# A nanobody against an Mth938-like domain

The target is an Mth938-like domain-containing protein from *Caldichromatium japonicum*.

Target sequence: MKFAEIEQTEGHLVEAHGPGWVRISGQRYTQGLILTPAEIVSPWGPACASELDLEHLLDLTRFAPEVILIGTGQTTALLDPLLQAPFIQQRIGVEWMTTAAACRTYNILVAEGRRVVAALIID

Starting nanobody: QVQLQESGGGLVQPGGSLRLSCAASGSTSRILVMGWYRQAPGKQREQVATIFITGFIQYADSVKGRFTISRDNAKNTVYLQMNSLKPEDTAVYYCNAIFAVGKKGPSESWGQGTQVTVSS

The predicted pose of the binder on its target:
Amino acid sequence: MKFAEIEQTEGHLVEAHGPGWVRISGQRYTQGLILTPAEIVSPWGPACASELDLEHLLDLTRFAPEVILIGTGQTTALLDPLLQAPFIQQRIGVEWMTTAAACRTYNILVAEGRRVVAALIID
Amino acid sequence: QVQLQESGGGLVQPGGSLRLSCAASGSTSRILVMGWYRQAPGKQREQVATIFITGFIQYADSVKGRFTISRDNAKNTVYLQMNSLKPEDTAVYYCNAIFAVGKKGPSESWGQGTQVTVSS
Repeated sequence: MKFAEIEQTEGHLVEAHGPGWVRISGQRYTQGLILTPAEIVSPWGPACASELDLEHLLDLTRFAPEVILIGTGQTTALLDPLLQAPFIQQRIGVEWMTTAAACRTYNILVAEGRRVVAALIID
Repeated sequence: QVQLQESGGGLVQPGGSLRLSCAASGSTSRILVMGWYRQAPGKQREQVATIFITGFIQYADSVKGRFTISRDNAKNTVYLQMNSLKPEDTAVYYCNAIFAVGKKGPSESWGQGTQVTVSS
């Protein structure tokens, strides 16, 4: 009997990642994407983190996030802290890190039951 | 600069209703988030209800199901319908807006506040 396999996932999780790609729910992605447990939106966003703007971040509100994770690619990009202002005042966390770190952090937060939206730049 | 004018506060009995309005003026900037915060004497200001330009809405847990935020984009005005008011809702209610100014990052404006008093 395999009842343990029936409860192993309740949505999309990152299975693996490497330079220029991420694998989610059995599929490999090489373009930027939004990741939630319920859906993946690809392609999404700019090719590099320096082009992220307020409109990109506002788009993420449609997923009702408690935390927004931004994967900035293979290296950590420094984002304008003023981009956080509309979200922090509304008690929505905004954190950016390498895409590899964002993948790991996303899986942890989903397992903790947090409403997380990951926006991943894949370069 | 965005300027905010609140109206609709007052005195009401427990269980009653009030409707607050906040009109934004004085700018062609895009308003990204508007909404309501409140501050009771001796307490910190807390979020009550806010609405993003995208339509995403947040409520404080203490007002969910009793308060409804809405907006009229043509008038740059948000409304707070407050039903089933409780003495704990007594506070000064402040309108807040976060807006874009040209290519710079977001800026913020506050109204002067309107008093809501719920008392038997």

Numbering runs sequentially along each chain, without an antibody scheme. All structures are computed, and each effect described comes from a prediction model's assessment of the interface, not from measurement.

The starting nanobody lies across two helical stretches of the target. Its CDR1 residue Arg30 forms a salt bridge with target Glu55, while Phe52 and Phe56 in CDR2 cover a largely hydrophobic patch around target Leu58, Thr61 and Ile92. CDR3 reaches target Leu54, Leu82, Pro86 and Gln89, and framework residues Tyr37 and Gln47 hydrogen-bond to target Gln90. Mutations are always in the nanobody, and each variant is compared with the parent sequence, the best design up to that point.

## CDR2 and CDR3 across the helices

The first variant is F56N+Q58N+P106T. Phe56 packs against target Thr61, Ala64 and Ile92; Gln58 touches target Gln90 and Ile92 and bonds to the Gln90 backbone; Pro106 rests on target Leu54, Leu82 and Pro86. The modelled interface improves greatly, and this becomes the parent sequence. Asn56 hydrogen-bonds to the target's Thr61 backbone, Asn58 keeps the Gln90 bond, and Thr106 packs on Leu54 and Pro86. Nanobody Lys103 gains a backbone-to-backbone bond with target Leu54, and Lys104 meets target Leu83. Replacing the rigid proline may let CDR3 settle closer, though no mutation can be credited alone.

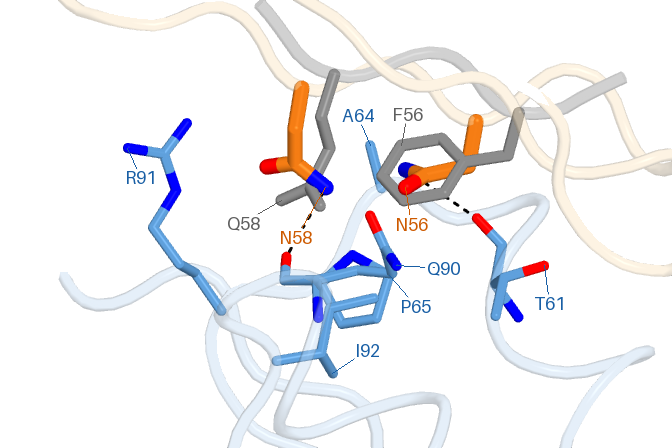
F56N and Q58N near target Thr61, Gln90 and Ile92, with old side chains gray, new ones orange and target residues blue. In every panel, a dashed line is a polar contact in that particular model; the discussion ignores those that don't recur across predictions.

In F52L+G105S, the outgoing Phe52 contacts target Leu58, Thr61, Phe87, Gln90 and Ile92, while Gly105 only grazes target Leu54. Predicted affinity rises, and both mutations join the parent sequence. Leu52 retains the contacts with target Leu58, Thr61 and Gln90, and Ser105 hydrogen-bonds to target Asp80. Nanobody Leu32 and Val33 now reach target Pro86, although Thr54 loses its bond to target Thr61. The smaller leucine may allow a closer fit, and a serine hydroxyl is a natural partner for a carboxylate.

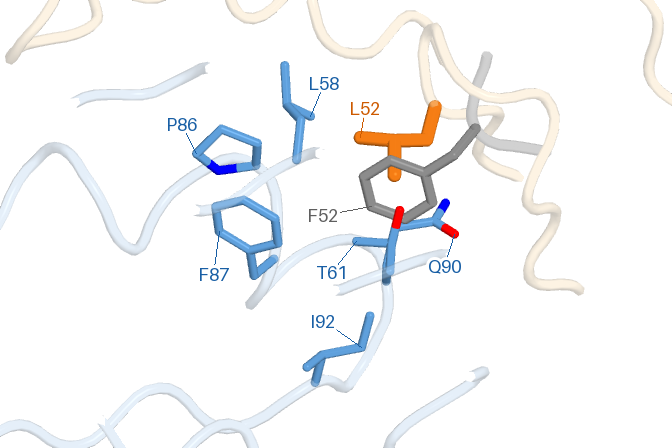
F52L beside target Leu58, Thr61, Phe87, Gln90 and Ile92.

## Around target Asp80, Pro86 and Gln89

V33H+S105A replaces Val33, which lies against target Pro86 and Gln89, and Ser105, the partner of target Asp80. The predicted effect is negative. His33 keeps the valine's contacts, but Ala105 cannot bond to Asp80 and packs on target Leu82 instead. Nanobody Thr50 loses bonds to target Gln89 and Gln90, and Asn58 loses one it makes to target Arg91 in the parent sequence. Either the missing hydroxyl or the bulkier histidine could be responsible.

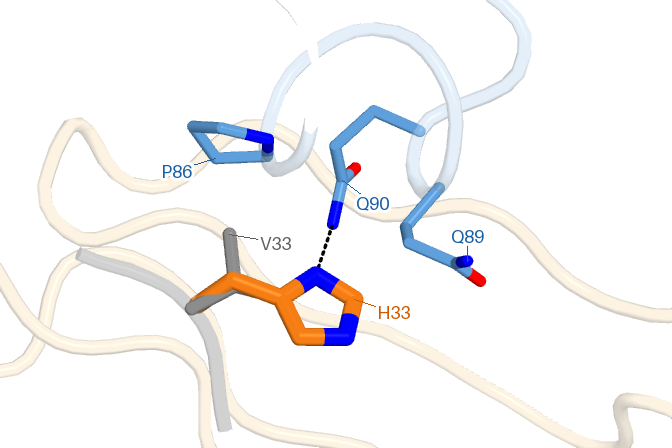
V33H beside target Pro86, Gln89 and Gln90.

V33I+T106S changes the same valine along with Thr106, which in the parent sequence packs on target Leu54 and Pro86 and bonds to the Leu82 backbone. The modelled interface deteriorates sharply. Ile33 keeps only the Pro86 contact, Ser106 hardly reaches the target, and the same Thr50 and Asn58 bonds disappear. Threonine's methyl group may both supply packing and hold its hydroxyl in place.

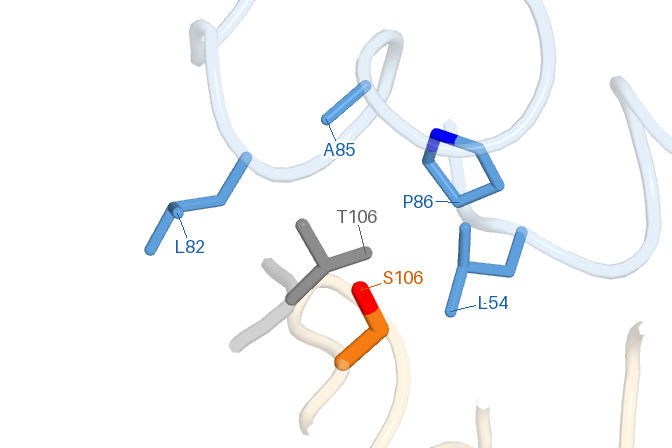
T106S near target Leu54, Leu82, Ala85 and Pro86.

V33I returns in V33I+N58R+F99Y. Asn58 sits against target Gln90 and Arg91, bonding to the latter, while Phe99 has no steady contact. The combination is predicted to be harmless but no help, so the parent sequence stays. Ile33 adds contact with target Gln90, Arg58 bonds to the Gln90 backbone, and Tyr99 makes no lasting contact. The nanobody's Arg30 salt bridge and Thr106 packing on target Pro86 are lost. That Ile33 is tolerated here points toward T106S as the previous variant's problem, without proving it.

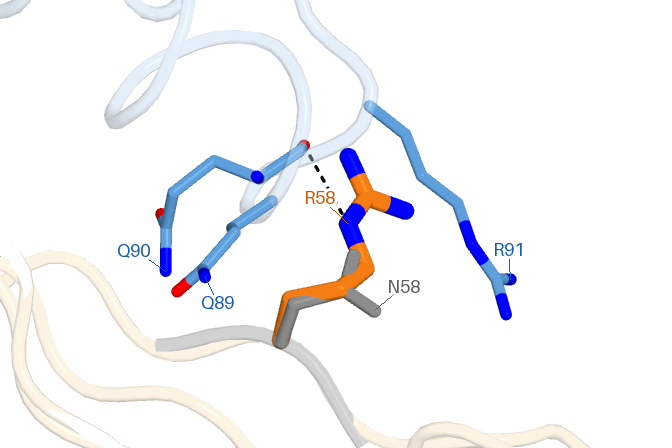
N58R beside target Gln89, Gln90 and Arg91.

T54I+S105E alters Thr54, in faint contact with target Leu58 and Thr61, and again removes the serine bonded to target Asp80. This pair is expected to reduce affinity severely. The model cannot place the nanobody reliably, so new contacts are unknown. Repulsion between Glu105 and the target's aspartate is a plausible cause.

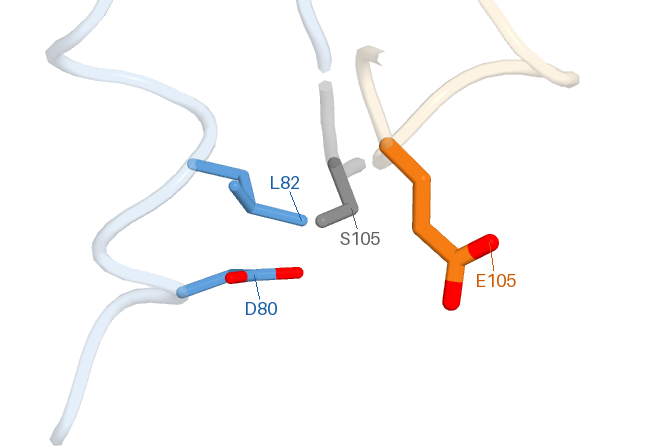
S105E near target Asp80 and Leu82.

In N56T+I98H+K103L, Asn56 now only brushes target Thr61 and Gln90, Ile98 covers target Ala85, Pro86 and Gln89, and Lys103 pairs its backbone with that of target Leu54. Predicted affinity falls steeply. Leu103 preserves that pairing, and the Thr56 backbone bonds to target Gln90. His98 hydrogen-bonds to target Gln89 but gives up Ala85 and Pro86, suggesting that a polar bond is a poor substitute for covering this nonpolar surface.

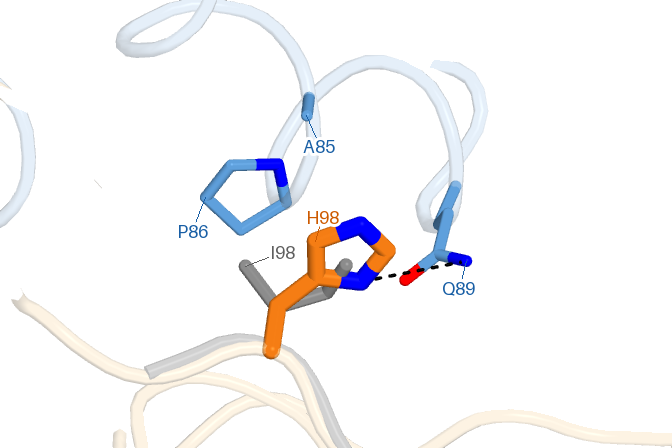
I98H beside target Ala85, Pro86 and Gln89.

## The face bearing target Leu54, Leu58 and Thr61

L32A+T54V+G102W shortens Leu32, which spans target Leu54 and Pro86. It also changes Thr54, loosely placed by target Leu58 and Thr61, and Gly102, which skims target Leu54. The predicted effect is strongly negative. Ala32 reaches only Leu54, Val54 remains peripheral, and Trp102 finds no steady partner. The bonds from nanobody Asn58 to target Arg91 and from Asn96 to target Gln89 vanish. Lost hydrophobic packing at position 32 may matter, as may the loss of a flexible glycine from CDR3.

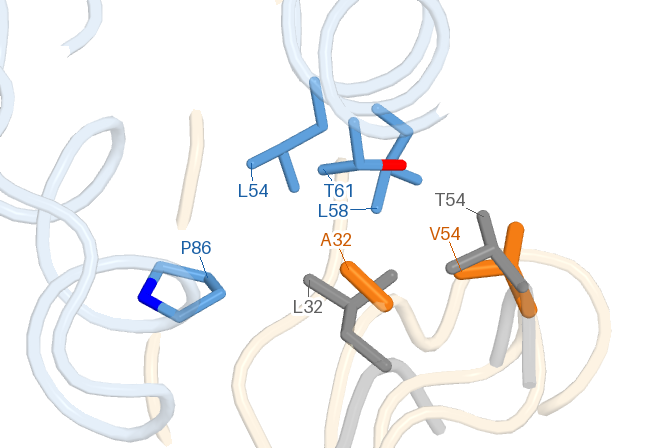
L32A and T54V with target Leu54, Leu58, Thr61 and Pro86.

L52R+I53M+K103F involves Leu52, on target Leu58, Thr61 and Gln90; Ile53, also on Leu58; and Lys103, backbone-bonded to target Leu54. The variant is predicted to be very harmful, and no dependable binding arrangement emerges. Arg52 would put a charge on a largely nonpolar patch, while Phe103 would remove one from near the target's acidic Asp53.

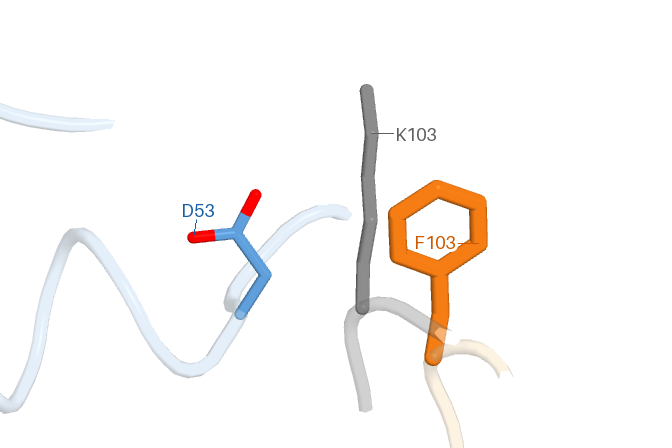
K103F near target Asp53, with the variant laid onto the earlier design's pose.

L52F+N56G restores the original phenylalanine in place of that leucine and removes the Asn56 side chain, which barely meets target Thr61 and Gln90. The modelled interface deteriorates. Phe52 regains target Phe87 and Ile92, and Gly56 stays marginal, but nanobody Gln47 and Thr50 lose their bonds to the target's Gln89 backbone, and Thr50 loses one to Gln90. The ring may buy extra packing at the expense of neighbouring hydrogen bonds, though the glycine could also contribute.

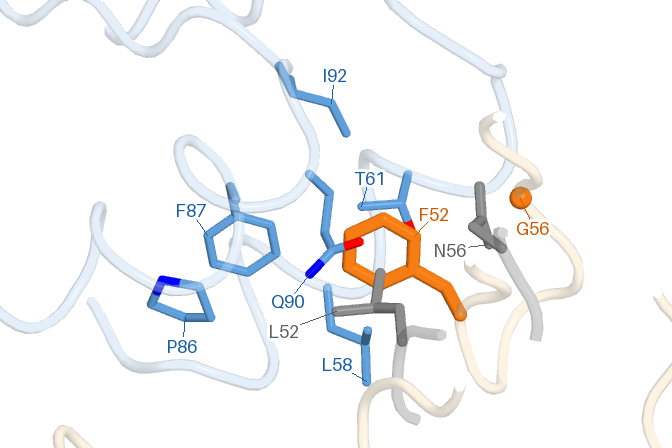
L52F and N56G near target Leu58, Thr61, Phe87, Gln90 and Ile92.

A100L+K103G changes two CDR3 residues by target Leu54: Ala100 touches it lightly, and Lys103 bonds to it through the backbone. Predicted affinity drops a long way, and the model settles on no trustworthy complex. Glycine can make the same backbone bond, but it may loosen the loop, or Leu100 may crowd it.

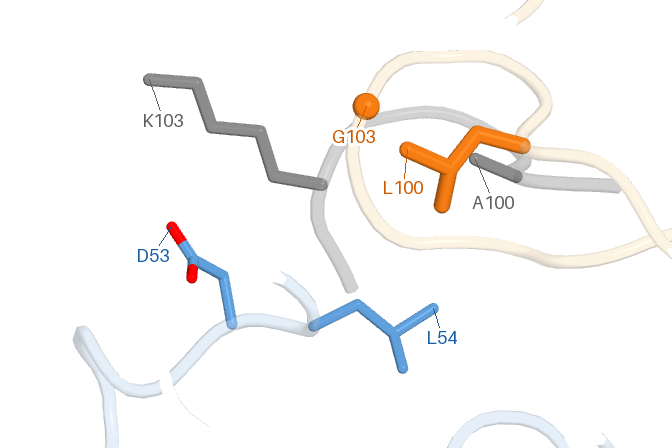
K103G and A100L near target Asp53 and Leu54.

I57T+K103Q revisits that lysine together with Ile57, which is scarcely in contact with target Gln90. The predicted effect is neutral, and the parent sequence is kept. Thr57 stays at the margin and Gln103 maintains the backbone bond. Nanobody Thr50 adds packing on target Gln89, and Asn58 adds a bond to the target's Gln90 backbone. A positive charge at position 103 therefore seems dispensable, at least with a long polar replacement.

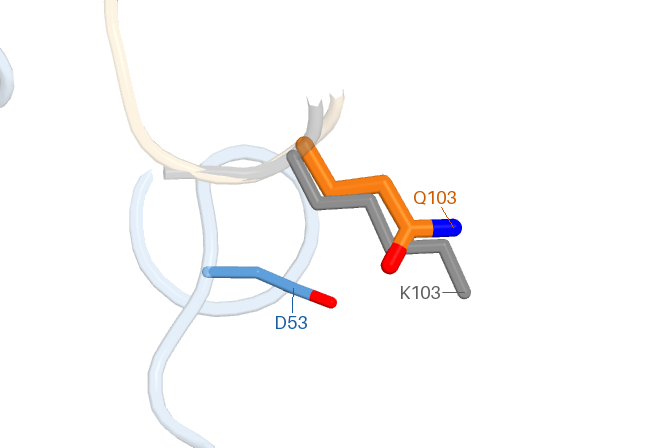
K103Q near target Asp53.

## From target Glu55 to Arg91

R30L+I51V+T106N replaces Arg30, salt-bridged to target Glu55; Ile51, barely in reach of target Gln90; and Thr106, set among target Leu54, Leu82 and Pro86. These mutations are expected to reduce affinity greatly, and the nanobody's placement becomes uncertain. Leucine cannot form the salt bridge, but that bridge was also lost in the neutral V33I+N58R+F99Y variant. Suspicion thus falls more on Asn106, which, like serine, lacks threonine's methyl group.

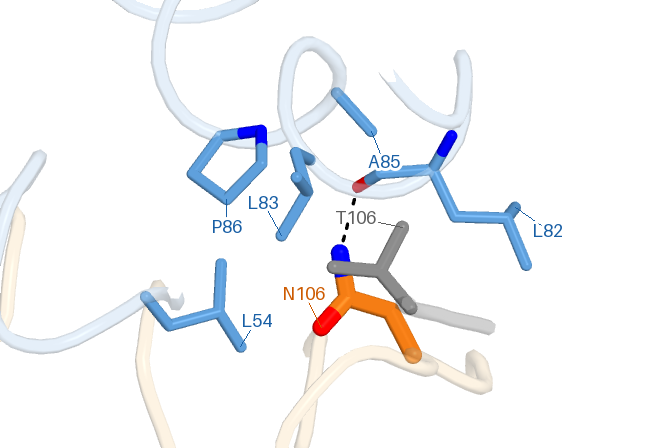
T106N among target Leu54, Leu82, Leu83, Ala85 and Pro86.

L32H+T50H substitutes Leu32, between target Leu54 and Pro86, and Thr50, which hydrogen-bonds to target Gln89 and Gln90. The modelled interface deteriorates badly, leaving no credible arrangement to inspect. His32 would bring polarity to a hydrophobic contact, and His50 is probably too large to reproduce the threonine's bonds.

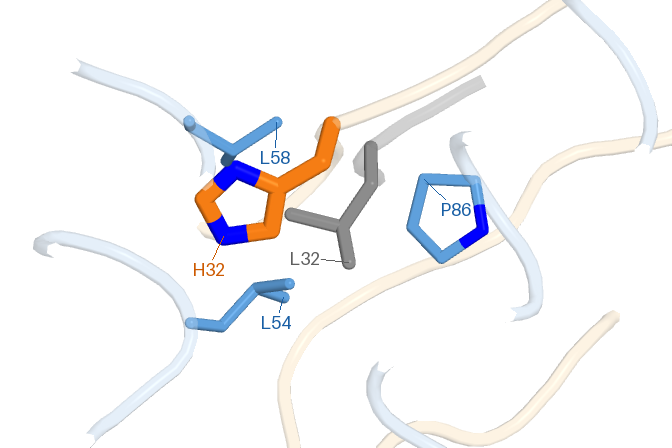
L32H near target Leu54, Leu58 and Pro86.

L52Y+N58D+I98T changes Leu52 on the target's Leu58 patch, Asn58 at target Gln90 and Arg91, and Ile98 over target Ala85, Pro86 and Gln89. The prediction is strongly negative, again without a reliable complex. Asp58 could in principle pair with the target arginine, but a bulky Tyr52 and a smaller, more polar Thr98 may outweigh any such benefit.

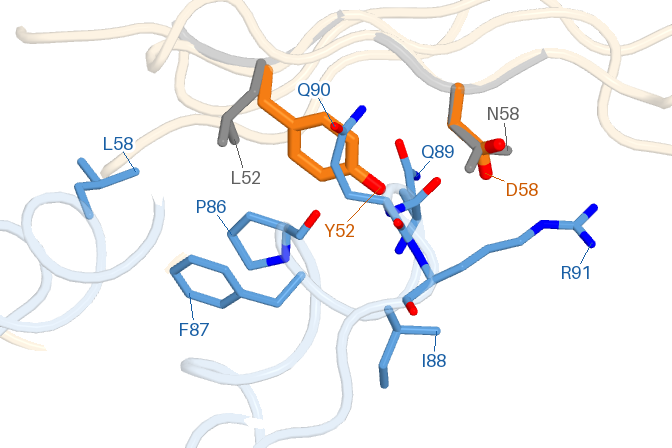
L52Y and N58D near target Leu58, Phe87, Gln90 and Arg91, with the variant laid onto the earlier design's pose.

L52I+S105Y swaps the leucine on target Leu58, Thr61 and Gln90 for its isomer and replaces the serine bonded to target Asp80. Predicted affinity falls. Ile52 trades target Thr61 for Pro86 and Phe87, and Tyr105 lies against Asp80 without bonding to it. Nanobody Thr54 regains its bond to target Thr61, but the Thr50 backbone loses its bond to target Gln90. Tyrosine's hydroxyl probably extends too far to stand in for serine's.

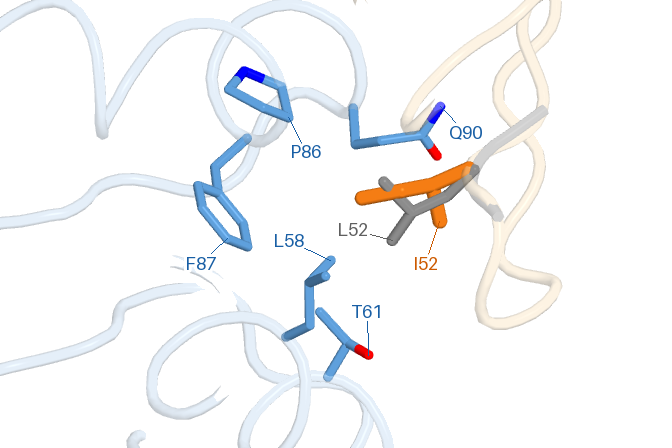
L52I beside target Leu58, Thr61, Pro86, Phe87 and Gln90.

## What this target wants from a binder

The best design is F52L+F56N+Q58N+G105S+P106T, whose modelled interface is confidently placed and far better than the starting one.

Final nanobody: QVQLQESGGGLVQPGGSLRLSCAASGSTSRILVMGWYRQAPGKQREQVATILITGNINYADSVKGRFTISRDNAKNTVYLQMNSLKPEDTAVYYCNAIFAVGKKSTSESWGQGTQVTVSS

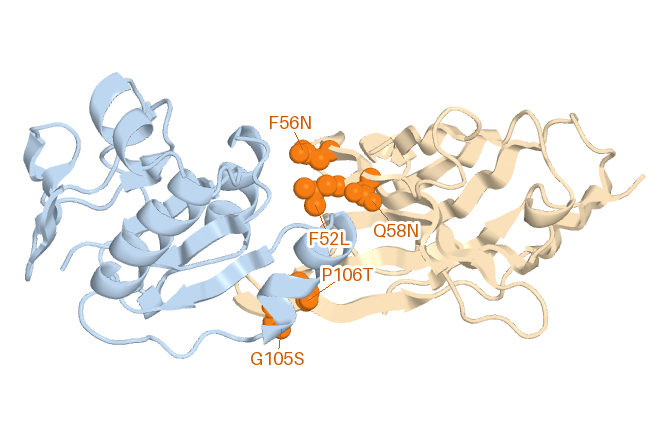
The whole final complex, with the target pale blue, the nanobody pale orange and side chains that differ from the start as orange spheres.

Because mutations came in groups, preferences at single positions remain inferences. The predictions favor medium-sized aliphatic side chains on the target's nonpolar surface: nanobody Leu32, Val33 and Ile98 around target Pro86, and Leu52 and Ile53 on target Leu58. They favor compact polar residues alongside, with nanobody Thr50 bonding to target Gln89 and Gln90, Asn58 to Arg91, Ser105 to Asp80, and Thr106 to the Leu82 backbone while also packing on Leu54 and Pro86.

Nanobody Tyr37, Gln47 and Asn96 complete the network around target Gln89. On the target's acidic side, nanobody Arg30 pairs with Glu55 and Lys104 lies against Glu51 and Asp53. Nanobody position 103 holds target Leu54 through its backbone and appears to accept lysine or glutamine.

The predictions argue against aromatic or charged residues at nanobody position 52, small or polar replacements at 32 and 98, an acid facing target Asp80, and giving up Thr50, Ser105 or Thr106. Above all, they disfavor extra packing that comes at the cost of the hydrogen bonds to target Gln89 and Gln90.